# An antibody Fv against an SMI1/KNR4 family protein

How does an antibody grip a surface that mixes acidic side chains, hydrophobic patches and a glycine-rich loop? Carboxylates need polar partners or water, hydrophobic groups need cover, and glycines offer only backbone. This is the problem posed by our target, an SMI1/KNR4 family protein from Mucilaginibacter.

Target sequence: MENLVGLLSKYGFEPRSQPLALAILAAIPFELPEDYLFYLKNYETFEDFIVSEYVSLWTADELLETNEGFGITENLPNVFGIGGNGGGEFIGIEFLSNGTHRIILSDLVSLEEEYFIEIGKSFSDMLIRLDNGREWFE

Starting design: VH: EVKLQQSGAELVKPGASVKLSCTASGFTFTNFYNHWVKQRPGQGLEWIGRIDPKDGETKYDPKFQGKATITVDMYSNIAYLRLTSLTSEDTAVYYCGRSYEDGAIFLWGAGTTVTVSS VL: DIELTQSPSSVPVTLGESVSISCRSSTSLVNSKGLQRLYWFLQRPGQSPQLLIYYGSKRYSGVSDRFSGSGSGTDFTLRISRVEAGDFGVYYCLQSNQTPDTFGSGTKLEIK

This is the structural model for those sequences.
Amino acid sequence: MENLVGLLSKYGFEPRSQPLALAILAAIPFELPEDYLFYLKNYETFEDFIVSEYVSLWTADELLETNEGFGITENLPNVFGIGGNGGGEFIGIEFLSNGTHRIILSDLVSLEEEYFIEIGKSFSDMLIRLDNGREWFE
Amino acid sequence: EVKLQQSGAELVKPGASVKLSCTASGFTFTNFYNHWVKQRPGQGLEWIGRIDPKDGETKYDPKFQGKATITVDMYSNIAYLRLTSLTSEDTAVYYCGRSYEDGAIFLWGAGTTVTVSS
Amino acid sequence: DIELTQSPSSVPVTLGESVSISCRSSTSLVNSKGLQRLYWFLQRPGQSPQLLIYYGSKRYSGVSDRFSGSGSGTDFTLRISRVEAGDFGVYYCLQSNQTPDTFGSGTKLEIK
Repeated sequence: MENLVGLLSKYGFEPRSQPLALAILAAIPFELPEDYLFYLKNYETFEDFIVSEYVSLWTADELLETNEGFGITENLPNVFGIGGNGGGEFIGIEFLSNGTHRIILSDLVSLEEEYFIEIGKSFSDMLIRLDNGREWFE
Repeated sequence: EVKLQQSGAELVKPGASVKLSCTASGFTFTNFYNHWVKQRPGQGLEWIGRIDPKDGETKYDPKFQGKATITVDMYSNIAYLRLTSLTSEDTAVYYCGRSYEDGAIFLWGAGTTVTVSS
Repeated sequence: DIELTQSPSSVPVTLGESVSISCRSSTSLVNSKGLQRLYWFLQRPGQSPQLLIYYGSKRYSGVSDRFSGSGSGTDFTLRISRVEAGDFGVYYCLQSNQTPDTFGSGTKLEIK
């Protein structure tokens, strides 16, 4: 978490002024990874560049509606969408059958696993890759 | 798979109105703007306007104010383009498209041909 | 209205060559967040447009790395390396920085 807090500060993520409502967290049907959950509880939403990639993280109270609205909930039952890049792709947490997860980028058209691109082993790793200047499609 | 299905070709008389449809499948409309784009035979693309389905807010090119009306039916996942007072200048292919808010139009329908003939 | 001027209007190209297409805007296309609100599309004969590049330089998912976008502010370039048969058609730029959204006039890529 120390490394995550440093990255969030570097890119100007805003700490929450009010605690995230517990009812919002309780409604999420996934056990969220600890680092993403820490971000979600302690920081406001974010929409800006991280080096060369534009990152738009969805607000906590809209996560479920947005997943349903983009068809992620229906078509990708092991994926929880958390943001986008403004270009018709979404950033998601893919929960794997072995109990681990990864962060993926995928298109909003196919909604199929064969088009997933791994952009991090975790939310923190995704931010580290971006901080190092990595692009989505490299 | 997510698709945009456009209504069939229209043959209409000058002065008439027509209502074109664009049906989304595989998702709901909540976070996608729906765009309409005109292309006359042998010519380039013209942006008509778009609608935010969450609140019904529309934006239009001023050239299409009074000509075009964009609406959405949230229950049926259909976006509409209504064209009124048709002339030969309205003969074109009309594409629907979707974007994530003000981002790129990443998904396009196959187009609907409107032919206005006297 | 923002005017987008594309050049050239057409360009004959031999398969395997590289080509560059220009889009020039009458005003800056950079928004308050620093996003370049400029997009590139390909329309093959008889088909609807397809997205190639968004935000000036970002390739859309599934687009070949033979396509690259560059430029900033008012001057944008689409480069196509090692042109293939499937690359022929009309290329359009579009801006979304100021309503109304406006397309460029198009650049036709054709076999030499």

Numbering is sequential along each chain, with VH and VL marking the antibody's residues. All structures and binding outcomes here are computed, not measured. Each variant is compared with the baseline, the best design up to that point.

## Around the target's F70

VH Y100 hydrogen-bonds to target W58 and packs on F70, while VL Y54 bonds to target N85 and E89 and rests on N85 and G87. What do VH Y100R and VL Y54S do together?

Prediction: The pair is severely damaging, leaving no reliable bound pose. Removing both rings probably costs packing and hydrogen bonds, though their shares cannot be separated.

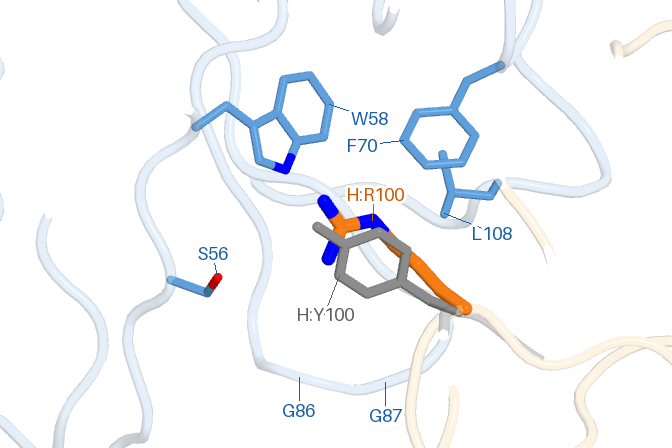
VH Y100R near target W58, F70 and L108, with the old side chain gray, the new one orange and target residues blue. Only one of the repeated predictions is pictured each time, with dashes for its possible hydrogen bonds; some don't hold up in repeat predictions, and the text doesn't count them.

VH F27 lies against target F70, and VL R59 grazes target F137. What follows from VH F27L with VL R59Y?

Prediction: This variant is damaging, and the model cannot place it confidently. Either a poorer fit at F70 or the lost positive charge could be responsible.

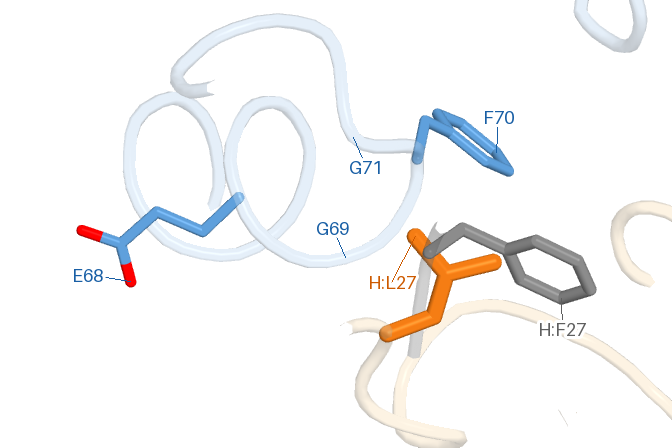
VH F27L beside target G69, F70 and G71.

What if VH Y100I alone replaces the tyrosine that touches target W58 and F70?

Prediction: The replacement is advantageous and enters the baseline. Isoleucine gives up the W58 hydrogen bond but packs on target F70 and L108, suggesting that a compact hydrophobic group suits this patch.

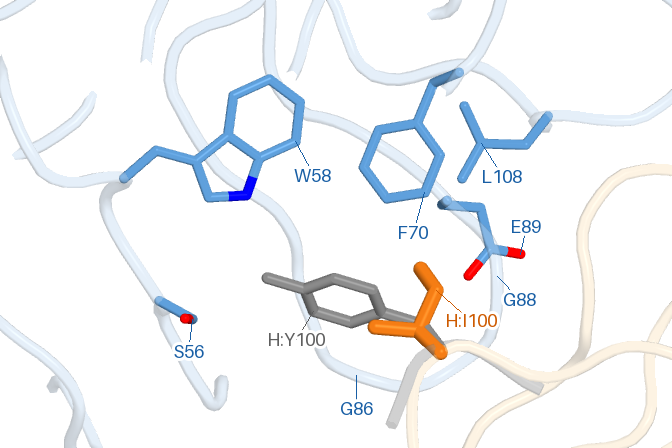
VH Y100I among target W58, F70 and L108.

## CDR-H1 and the VL loops

VH T28 now only brushes target G69, and VL K33 hydrogen-bonds to the backbone of target E47. How do VH T28S and VL K33I fare?

Prediction: Together they are damaging. VH S28 still brushes G69, VL I33 packs on target Y54, and VH V2 loses its packing on target V109, while VH G26 loses a backbone bond to target N75. Isoleucine's inability to replace the lysine's hydrogen bond may contribute.

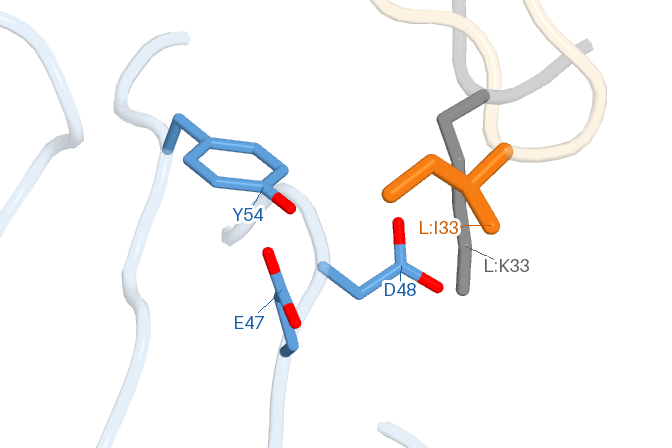
VL K33I near target E47, D48 and Y54.

VH F27 lightly touches target G69, F70 and G71. VL S61 makes a backbone bond to target E89 and packs on E89 and D107. What happens with VH F27M and VL S61N?

Prediction: The combination proves damaging. VH M27 packs on G71, and VL N61 keeps serine's contacts. The backbone bonds from VH V2 to target V109 and VH G26 to target N75 disappear, perhaps reflecting a shift at this edge.

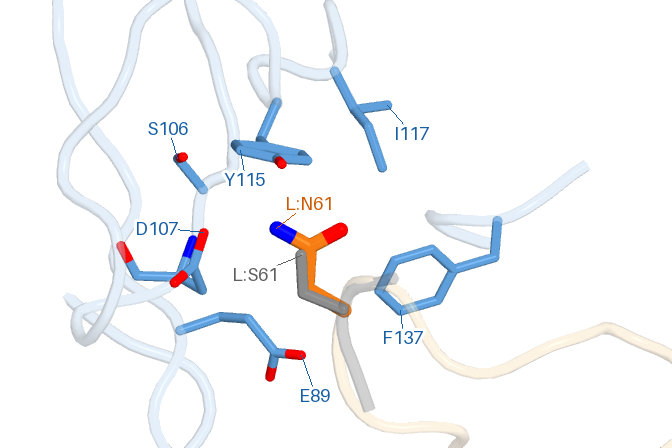
VL S61N near target E89, D107 and F137.

## CDR-L2 and the target's G88 and E89

VL L35 packs on target F49 and Y54, and VL Y60 covers target G88 and E89. What is the effect of VL L35Q with VL Y60M?

Prediction: The effect is severely damaging, with no dependable pose. A polar amide may suit the aromatic patch poorly, and methionine lacks tyrosine's flat face.

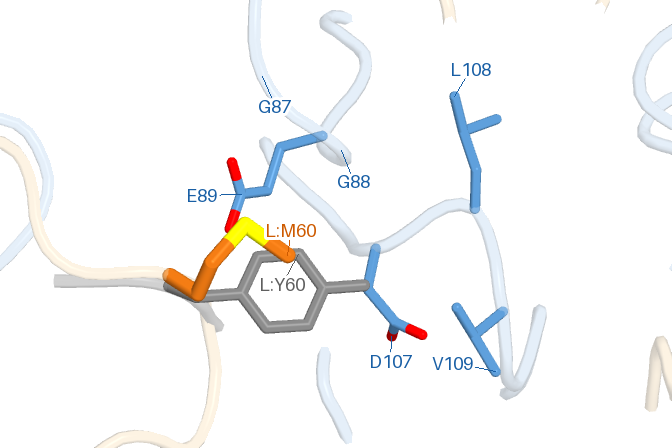
VL Y60M beside target G87, G88 and E89.

VL Y60 and VL S61 both touch target E89, with G88 and D107 as their respective other partners. What about VL Y60P and VL S61R?

Prediction: This pair is tolerated, about level with the baseline, which stays. VL P60 hardly touches the target. VL R61 keeps the E89 backbone bond, packs on target E89, Y115 and F137, and bonds to the Y115 backbone. Its reach may offset the missing ring, although other contacts also shift.

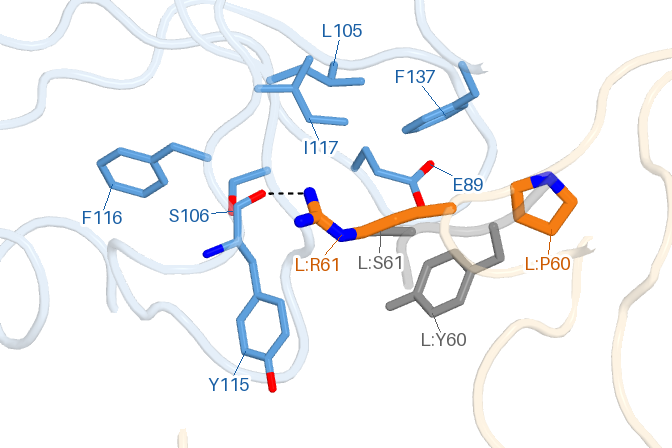
VL Y60P and VL S61R near target E89, Y115 and F137.

Returning to VL L35 on target F49 and Y54, and VL Y60 on target G88 and E89, how do VL L35I and VL Y60S perform?

Prediction: They are damaging. VL I35 keeps only target Y54, and VL S60 just skims G87 and E89. VL Y54 gains contacts on the glycine-rich loop but loses its E89 bond. Thinner packing at both replaced positions is a plausible cause.

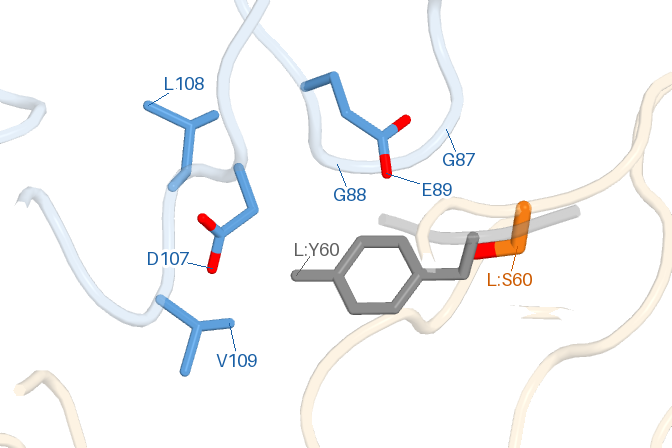
VL Y60S near target G87, G88 and E89.

What does VL Y60A do alone, removing the ring from target G88 and E89?

Prediction: Alanine is damaging. It scarcely reaches E89, and VH A104 loses its packing on target G87. This single replacement suggests that the ring's coverage matters when no neighbor compensates.

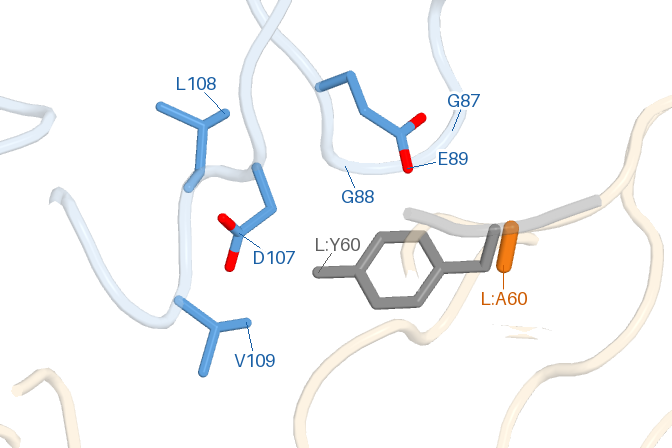
VL Y60A near target G88, E89 and D107.

## CDR-H3 and the surrounding loops

VH P53 has no steady target contact, whereas VH F106 packs on target G88, L108 and V109. What comes of VH P53G with VH F106Y?

Prediction: The variant is advantageous and becomes the baseline. VH G53 stays clear of the target, and VH Y106 keeps the same partners, so the contacts do not explain the gain. The bond from VH G26 to target N75 goes here too, making it a weak explanation for earlier setbacks.

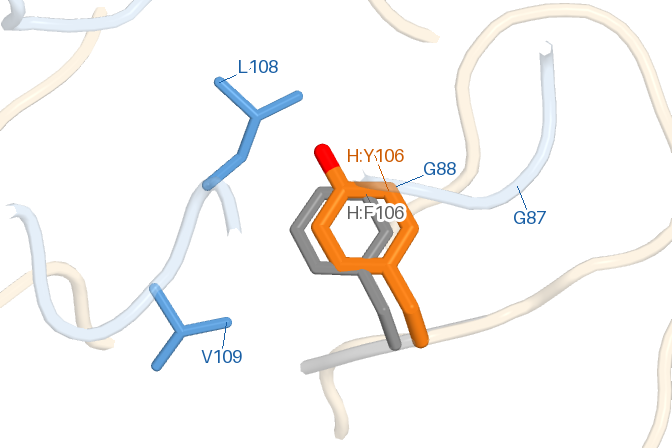
VH F106Y beside target G88, L108 and V109.

VH A104 packs on target G87, and VL R59 lightly touches target E89 and F137. How does VH A104H with VL R59M compare?

Prediction: It is severely damaging. Both new residues keep their partners, but VL Y54, Y55 and Y60 lose packing on target G86 or G87, despite a new bond from VL Y55 to the G86 backbone. Histidine may crowd the loop, or the lost charge may matter.

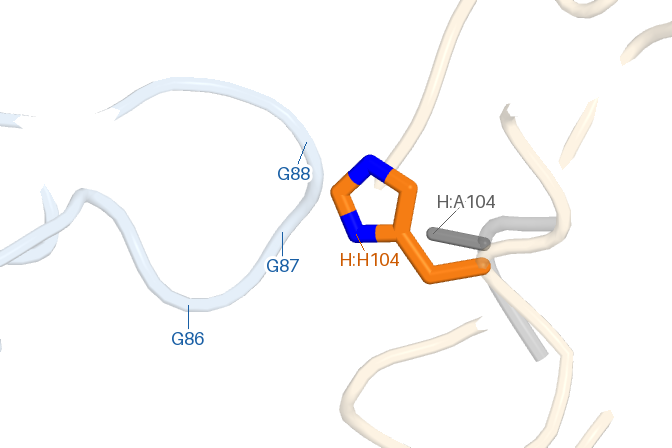
VH A104H beside target G86, G87 and G88.

Neither VH N34 nor VL S96 touches the target steadily. What do VH N34V and VL S96G bring?

Prediction: These replacements are advantageous and are carried forward. Neither makes a steady contact, but VH R98 gains a hydrogen bond to the backbone of target L108, and VL Y55 to that of target N85. The benefit may come indirectly, through loop positioning.

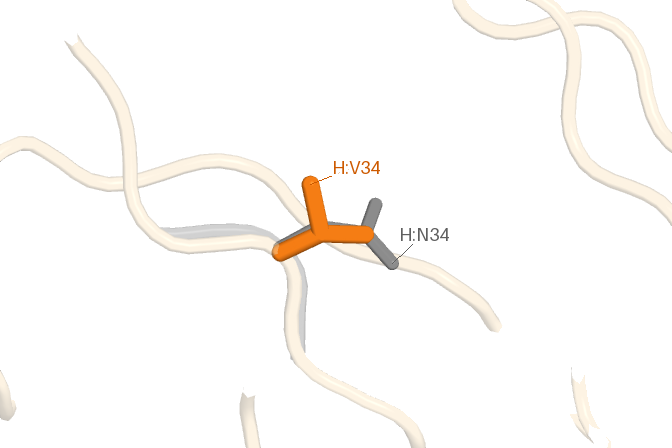
VH N34V, with no target residue close enough to be drawn.

VH R98 bonds to the target's L108 backbone, and VL R59 grazes target E89 and F137. What results from VH R98K and VL R59Y?

Prediction: The result is severely damaging, and no convincing pose remains. Lysine may not reproduce arginine's bonding geometry, but VL R59Y also appears in an earlier variant without a reliable pose, so either could be responsible.

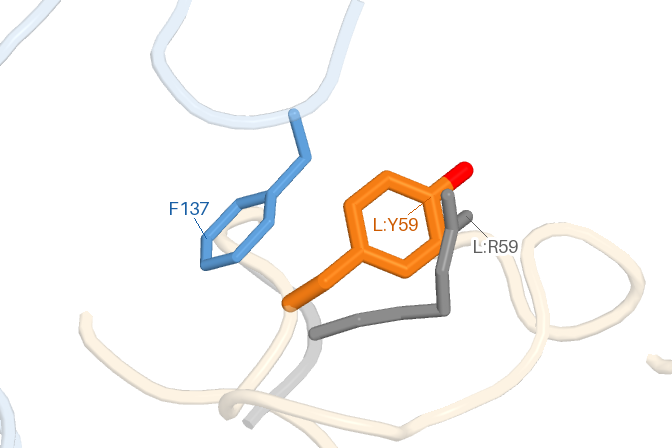
VL R59Y near target F137.

VH T28 shares a backbone hydrogen bond with target G69. VH E101 packs on target G86, close to the like-charged E47. What happens with VH T28Q and VH E101Q?

Prediction: The pair is advantageous and joins the baseline. VH Q28 keeps the backbone bond and adds packing on G69. VH Q101 stays on G86 and hydrogen-bonds to E47, while VL Y60 loses its packing on target G87. Exchanging repulsion for a hydrogen bond probably helps, though neither replacement is tested alone.

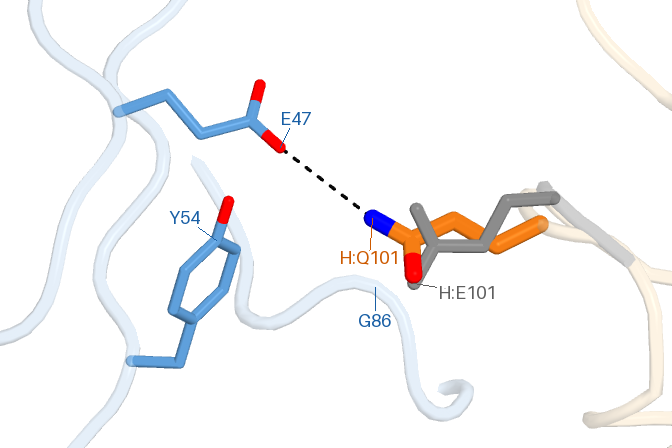
VH E101Q near target E47, Y54 and G86.

## The whole interface

This last baseline is the best design overall, with a confidently modelled interface and predicted binding far better than the start. It carries VH T28Q, N34V, P53G, Y100I, E101Q and F106Y, plus VL S96G.

Final design: VH: EVKLQQSGAELVKPGASVKLSCTASGFQFTNFYVHWVKQRPGQGLEWIGRIDGKDGETKYDPKFQGKATITVDMYSNIAYLRLTSLTSEDTAVYYCGRSIQDGAIYLWGAGTTVTVSS VL: DIELTQSPSSVPVTLGESVSISCRSSTSLVNSKGLQRLYWFLQRPGQSPQLLIYYGSKRYSGVSDRFSGSGSGTDFTLRISRVEAGDFGVYYCLQGNQTPDTFGSGTKLEIK

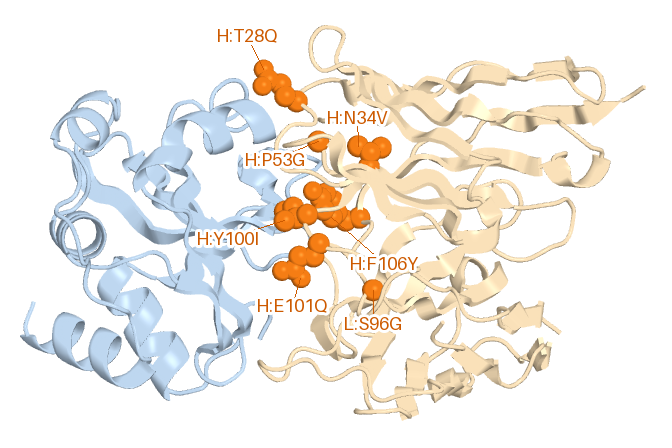
The final complex, target pale blue and binder pale orange, with side chains that differ from the start as orange spheres.

## What this target wants

The predictions favor hydrophobic cover for target F70, L108 and V109, supplied by VH V2, F32, I100, Y106 and L107. Isoleucine at VH 100 is the only gain traced to a single replacement. VL L35 similarly covers target F49 and Y54.

Along the glycine-rich loop and E89, they favor tyrosines at VL 54, 55 and 60, with a small residue at VH 104. Backbone hydrogen bonds add anchors, including VH Q28 to target G69 and VH R98 to target L108.

For the target's acids, they favor positive or neutral polar partners: VH Q101 at E47, VL K33 at D48, VH K54 at E62, and VL K58 at E53 and E135.

They argue against shrinking VL Y60 without compensation. More tentatively, because the evidence comes from paired replacements, they discourage an acid at VH 101, bulk at VH 104, and replacing VH F27 or R98, or VL K33, L35, Y54 or R59.